User: Here are the two sequences.
Target, a UPF0029 domain-containing protein from Phytophthora kernoviae: MAIIRRSGVKLGPGGLIRAYGAAAQEVLEQAEIIDKVPTQFLRVRTSFSYVDVVKRACEHFTAEFVSQEFTQDATFTLSVPVHNTTQFVDFVKTKSSGRVEVEEL
Starting nanobody: DVQLVESGGGSVQAGGSLRLSCAASGRTSDIYTYAWFRQAPGKEREFVVAIKWITGSTSYADSVKGRFTISVDNAKDTVYLQMNSLKPEDTAVYYCAAFAVGRGRPYFSLYWGLGTQVTVSS

Folding the sequences together gives this model.
Amino acid sequence: MAIIRRSGVKLGPGGLIRAYGAAAQEVLEQAEIIDKVPTQFLRVRTSFSYVDVVKRACEHFTAEFVSQEFTQDATFTLSVPVHNTTQFVDFVKTKSSGRVEVEEL
Amino acid sequence: DVQLVESGGGSVQAGGSLRLSCAASGRTSDIYTYAWFRQAPGKEREFVVAIKWITGSTSYADSVKGRFTISVDNAKDTVYLQMNSLKPEDTAVYYCAAFAVGRGRPYFSLYWGLGTQVTVSS
Repeated sequence: MAIIRRSGVKLGPGGLIRAYGAAAQEVLEQAEIIDKVPTQFLRVRTSFSYVDVVKRACEHFTAEFVSQEFTQDATFTLSVPVHNTTQFVDFVKTKSSGRVEVEEL
Repeated sequence: DVQLVESGGGSVQAGGSLRLSCAASGRTSDIYTYAWFRQAPGKEREFVVAIKWITGSTSYADSVKGRFTISVDNAKDTVYLQMNSLKPEDTAVYYCAAFAVGRGRPYFSLYWGLGTQVTVSS
């Protein structure tokens, strides 16, 4: 696997999230594309007890935070390199004993 | 890091009102969402309400819609929960939560307060 990481613009996570403050669909439409590996959006839903599992998965598989919602569960919209998606899903399922749900968008 | 301190809990009779406060300190500019959760004895912690800081967008659990209102005072980094028409079923420890997005990796964290007791008598 060869990952070419060339980034022309990098926004801080808090600044980007606050500036848009928008539903995942709106963020997708406004994403700036410069130099990137192919990515896709995942919706990840988990009880708040497994938020750390999602955080670690993002660290391991280069997922980027897009948005978060609280309801009865924590729901994340994440941008994940396509070639890491299977590993991301396997990791969160294994570490949560199946309690983390993932939907490809 | 973010610290959250709840206050305003207490005892009231059914039909009464209480207002909870949650004072946030530390890296509060990193906060993306504030929320209130509650936990009654012997039950799992359940969602009450959330508000996204920048948009003001809110989401309420069905059991509290029309009775509870969340608001934020950004100048004071304080979140409020106005609870009206209280019922015995609202008896619980109420927890403030904040989802923060910081710099570096991993760049998000979930923070909890220690909770404040609300007791509603028949």
Where does the nanobody sit?

Expert: Against a helix and the neighbouring strands. The target offers hydrophobic F48, V51, V54, F65, F70 and F76, bordered by polar K55, E64, Q68 and E69. All structures and binding outcomes here are computed, with nothing measured. Numbering runs sequentially along each chain, without an antibody scheme, and every change is to the nanobody.

User: Is Y107→R + F108→Y a gain or a loss?

Expert: A large predicted loss, with no reliable pose. In CDR3, Y107 hydrogen-bonds to the target's F65 backbone, while F108 nestles among target V54, K55, C58, F65 and F76. A hydroxyl may suit that greasy pocket poorly, though either change could be responsible.

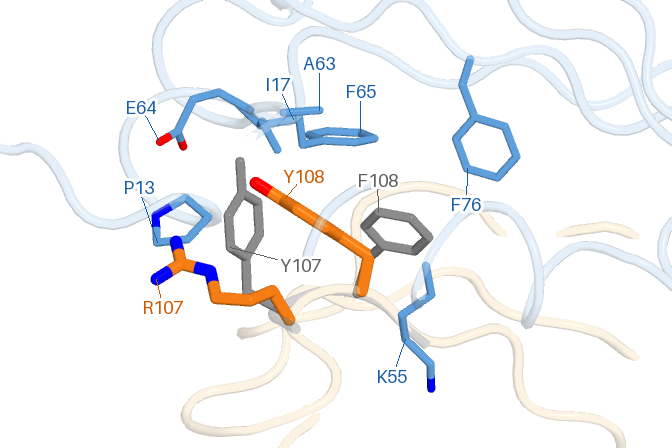
Y107→R + F108→Y overlaid on the earlier pose near target K55, F65 and F76, with old side chains gray, new ones orange and target residues blue. Here and below, any dashes link polar atoms that lie close in one sampled model; the discussion ignores those that don't recur across predictions.

User: Does I54→R + P106→R hold on as well as before?

Expert: Better, by prediction, so it becomes the current lead. The pose shifts: CDR3 position 106 leaves target K55 for T62 and E64, and the nanobody's R105 pairs backbone to backbone with target F65. Arginine plausibly suits that acidic edge. Position 54, in CDR2, makes no lasting contact either way.

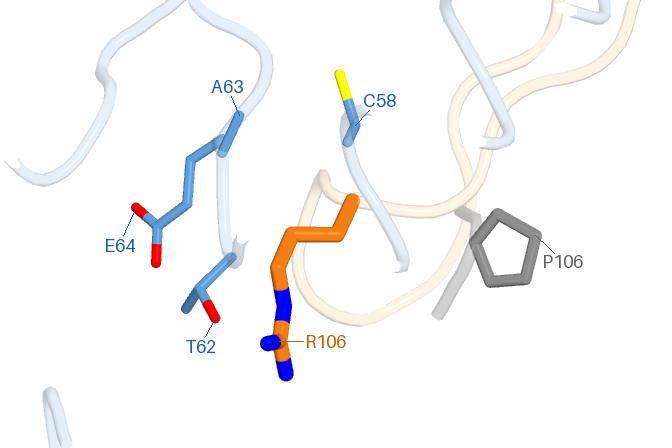
P106→R near target T62 and E64, with the old binder overlaid on the new pose.

User: Keep or cut Y32→F + S109→L?

Expert: Cut; predicted binding falls sharply and the pose is uncertain. In the lead, CDR1's Y32 rests against target F65 and Q68, and CDR3's S109 hydrogen-bonds to target K55. Both hydroxyls go, and leucine cannot make that bond, which may contribute.

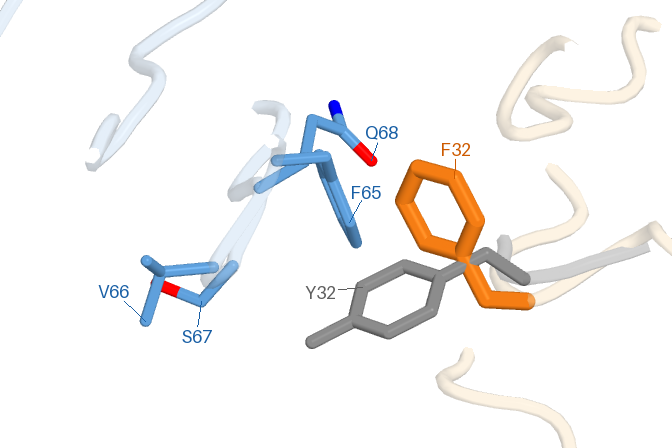
Y32→F overlaid on the earlier pose near target F65 and Q68.

User: Does T33→W + R106→W help or hurt?

Expert: It hurts badly in the model. W33, in CDR1, keeps threonine's bond to target Q68 and adds contact with F48, but the nanobody's A35, F99 and L110 all lose target F70, perhaps through crowding. W106 touches target E64 but gives up T62 and the positive charge.

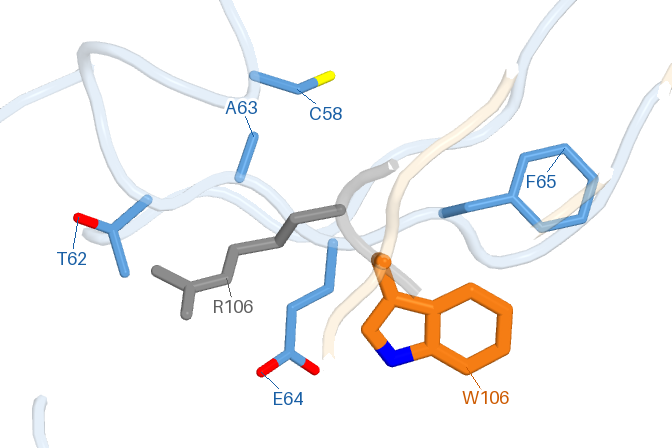
R106→W near target T62 and E64.

User: Does Y32→M + S109→N preserve the grip?

Expert: It improves the predicted grip and becomes the current lead. M32 keeps target F65 but releases Q68, whose backbone now bonds to the nanobody's K52. N109 retains the hydrogen bond to target K55 and also lies against it. That closer polar fit may help, though neither change is tested alone.

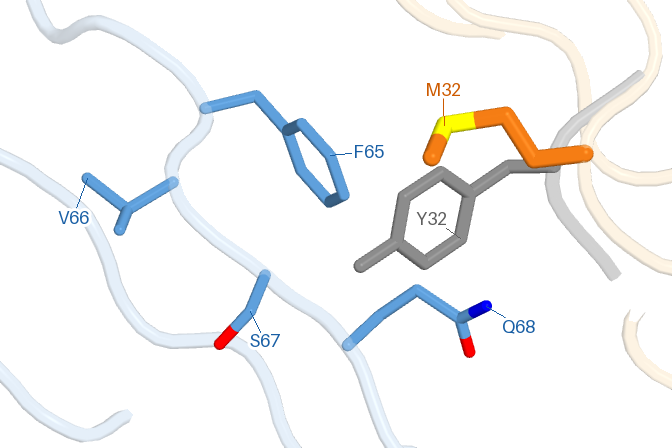
Y32→M near target F65 and Q68.

User: What is the call on N109→S + L110→F?

Expert: Cut; modelled binding worsens. Serine still bonds to target K55 but loses asparagine's extra contact. In CDR3, L110 touches target V51 and F70, whereas phenylalanine trades V51 for F48. Either lost contact could matter.

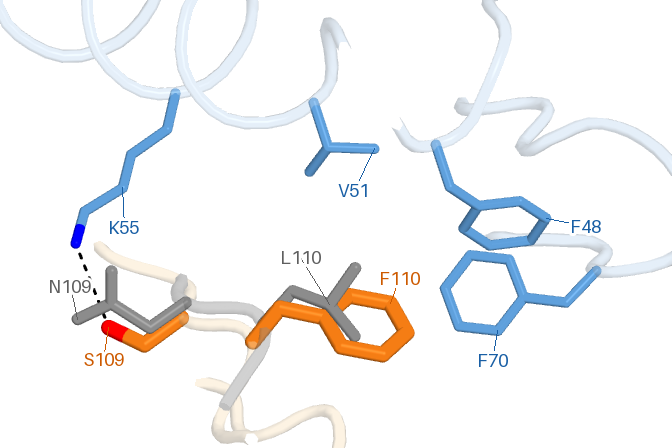
N109→S + L110→F near target F48, V51, K55 and F70.

User: Is R54→I + T55→S a gain or a loss?

Expert: Seemingly a wash in the predictions, so the lead stays. Neither CDR2 position steadily touches the target, before or after. This suggests that R106 contributed more than R54 to their joint gain.

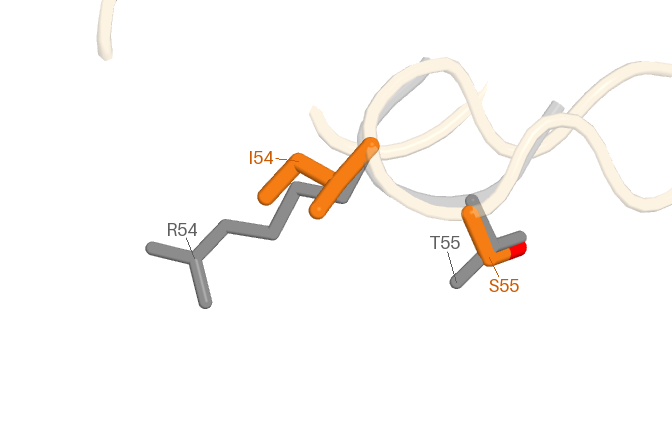
R54→I + T55→S, with no target residue close enough to draw.

User: Does T33→R + F99→W hold on as well?

Expert: No, it is predicted to hold far less well and finds no dependable pose. CDR3's F99 fits among target F65, Q68, F70 and F76, while T33 bonds to Q68 and touches F70. Two larger side chains probably overfill this space.

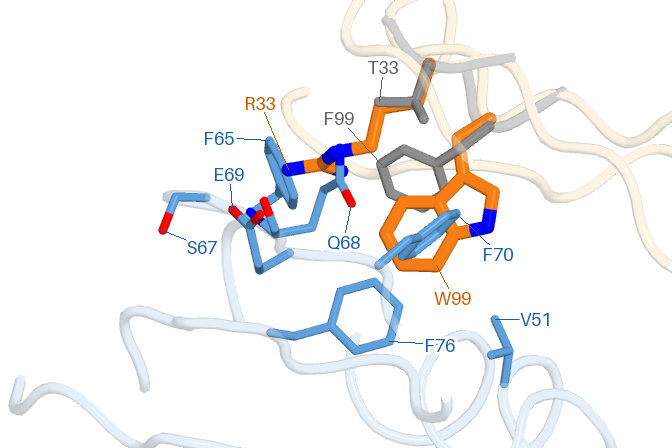
T33→R + F99→W overlaid on the earlier pose near target F65, Q68, F70 and F76.

User: Keep or cut R54→I + A100→S?

Expert: Indifferent; computed binding is flat and the lead stands. Position 54 and CDR3 position 100 both remain without steady contacts. The nanobody's R105 gains a bond to the target's V66 backbone, to no evident benefit.

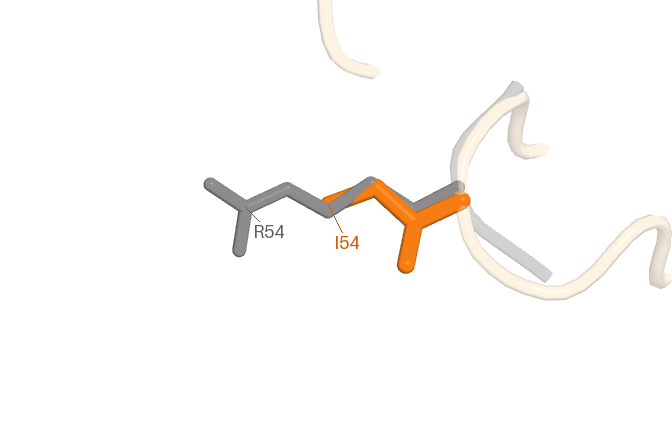
R54→I, with no target residue near enough to show.

User: Which way does M32→D + T33→A go?

Expert: Toward a predicted loss. D32 gives up target F65 and takes over the Q68 hydrogen bond that alanine cannot make, while A33 still touches target F70. The salt bridge from nanobody K52 to target E69 also disappears. Replacing one bond apparently does not cover those losses.

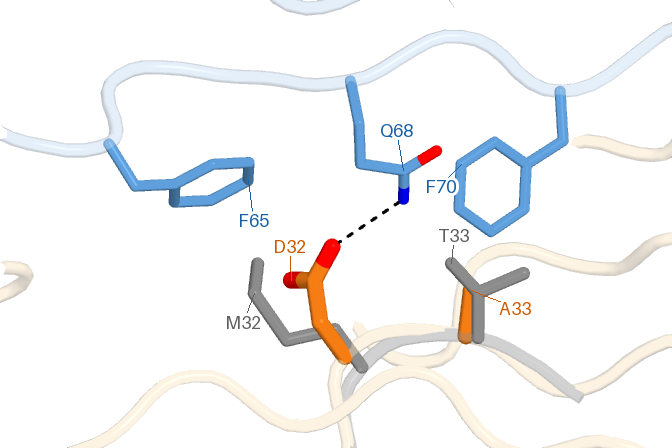
M32→D + T33→A near target F65, Q68 and F70.

User: Does F108→L + N109→R maintain the hold?

Expert: No, the modelled hold is much weaker, with no trustworthy pose. Leucine may underfill the pocket F108 occupies between target V54, K55, C58 and F76. Arginine would also put a positive charge where N109 bonds to target K55.

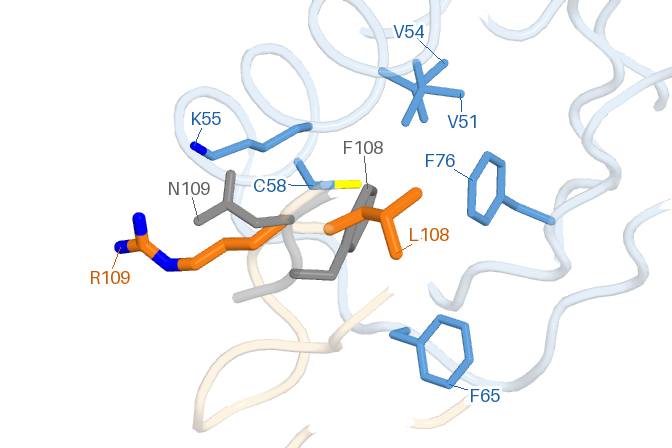
F108→L + N109→R overlaid on the earlier pose near target V54, K55, C58 and F76.

User: Your verdict on S59→P + N109→R?

Expert: Cut; expected binding drops steeply. The pose shifts, and R109 sits against target K55, a like charge, without the hydrogen bond. In CDR2, proline touches target T71 but loses serine's bond to the F70 backbone. Repulsion and the lost bonds may all contribute.

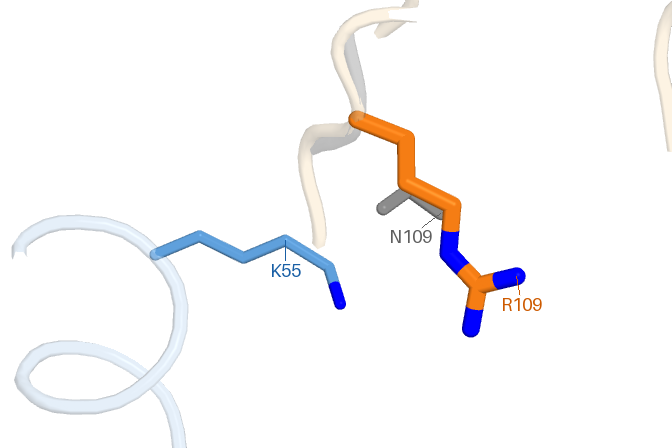
N109→R beside target K55, with the old binder overlaid on the new pose.

User: Is F99→R + F108→W a gain or a loss?

Expert: A heavy predicted loss, leaving the pose unresolved. Both phenylalanines lie in hydrophobic surroundings and share target F76. Arginine would bury a charge among aromatic rings, and tryptophan may be too broad for the pocket by the helix.

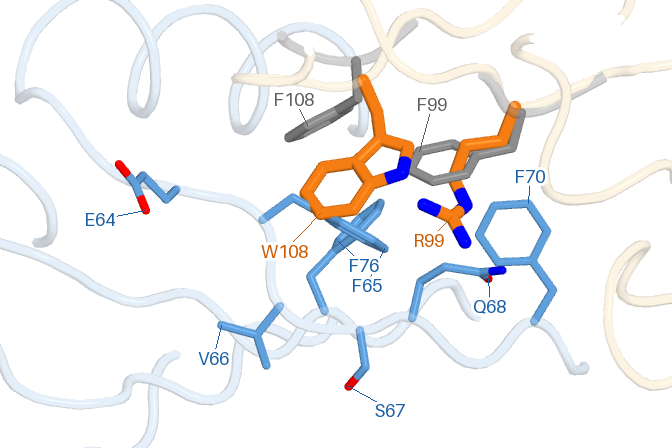
F99→R + F108→W overlaid on the earlier pose near target F65, F70 and F76.

User: Does F99→G + L110→P hold on as before?

Expert: No, far less well by prediction, and no convincing pose emerges. Glycine removes the ring that meets target F65, F70 and F76. Proline replaces the leucine touching target V51 and F70, and may distort CDR3.

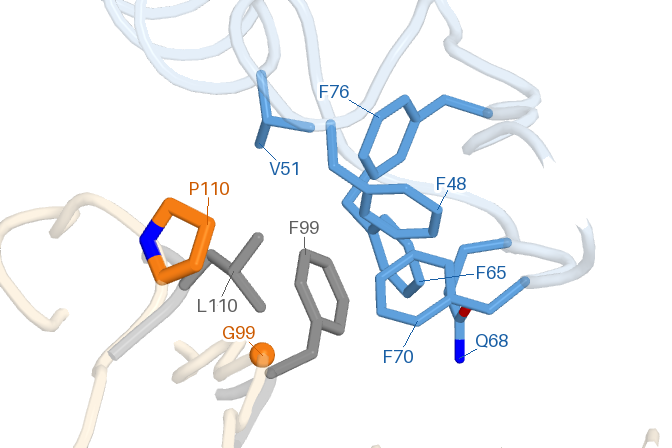
F99→G + L110→P overlaid on the earlier pose near target V51, F65, F70 and F76.

User: Keep or cut Y107→R + F108→D?

Expert: Cut; computed binding is much worse, without a reliable pose. Y107 only grazes target E59 in the lead, so the likelier cause is charged aspartate replacing F108 in its hydrophobic pocket. Still, R107 is never tested apart from a change at 108.

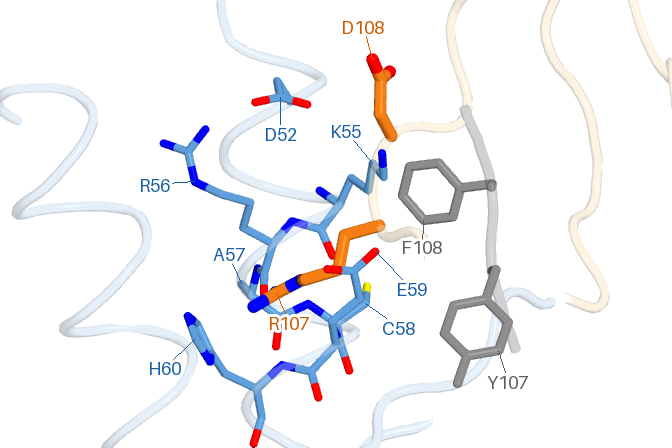
Y107→R + F108→D overlaid on the earlier pose near target K55, C58 and E59.

User: Does G102→S + G104→D help or hurt?

Expert: It helps in the model and becomes the current lead. The contacts do not explain why: neither CDR3 position steadily touches the target, while N109 loses its bond to target K55 and L110 loses target F70. Replacing two flexible glycines might steady the loop.

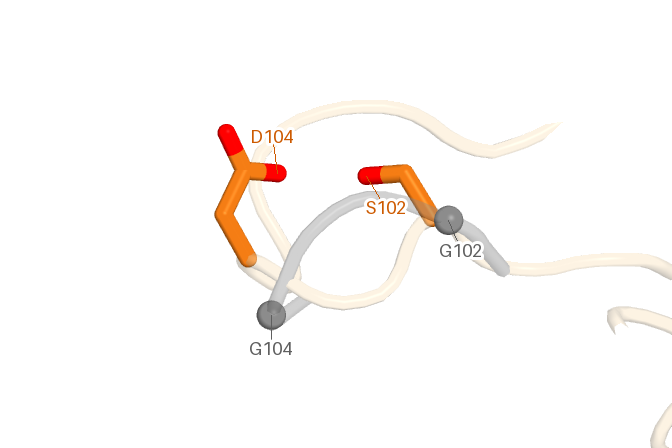
G102→S + G104→D, with no target residue close enough to draw.

User: Does R106→H + L110→Y keep its grip?

Expert: No, the predicted grip is far weaker. H106 keeps the target's E64 and A63 backbone but loses T62. Y110 adds target F48, F70 and A74 to leucine's V51, yet the pose shifts and nanobody K52 loses both its Q68 backbone bond and its E69 salt bridge on the target. The larger ring may gain contacts by displacing the binder.

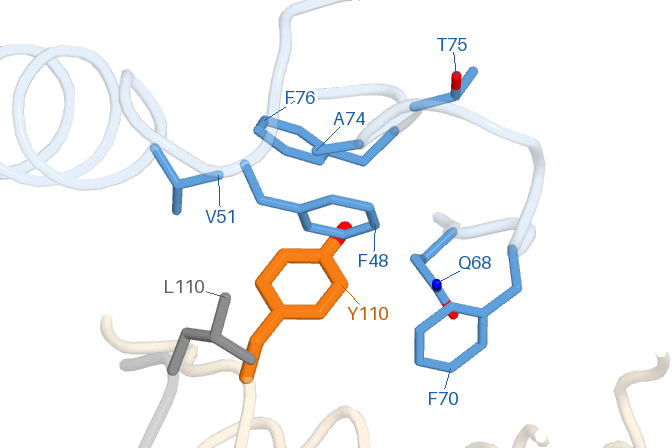
L110→Y near target F48, V51, F70 and A74.

User: Which design is best overall?

Expert: The one carrying Y32→M + I54→R + G102→S + G104→D + P106→R + S109→N. It is predicted to bind far better than the start, with a confidently modelled interface.
Its sequence: DVQLVESGGGSVQAGGSLRLSCAASGRTSDIMTYAWFRQAPGKEREFVVAIKWRTGSTSYADSVKGRFTISVDNAKDTVYLQMNSLKPEDTAVYYCAAFAVSRDRRYFNLYWGLGTQVTVSS

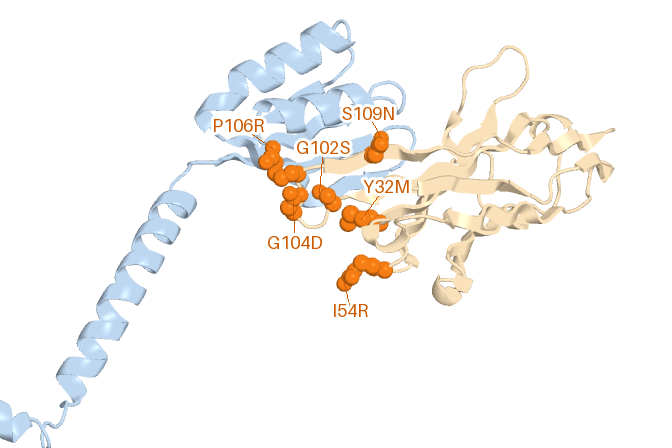
The final complex, with the target pale blue, the binder pale orange and side chains that differ from the start as orange spheres.

User: What does this target want from a binder?

Expert: The predictions favor phenylalanine at nanobody positions 99 and 108, filling the hydrophobic patches on either side of target F76. Around them, they favor leucine at 110 against target V51, methionine at 32 against F65, and framework F37 and F47 covering target F48.

At the rim, they favor small, polar T33 bonding to target Q68, K52 pairing with E69, R105 along the F65 backbone, R106 near E64 and neutral N109 beside K55. Serine at 102 and aspartate at 104 are favored together, while 54, 55 and 100 tolerate the swaps tried.

They disfavor replacing either central phenylalanine, adding bulk at 33 or 110, and placing positive charge beside target K55. Because the changes come in pairs, each preference for a single position remains an inference.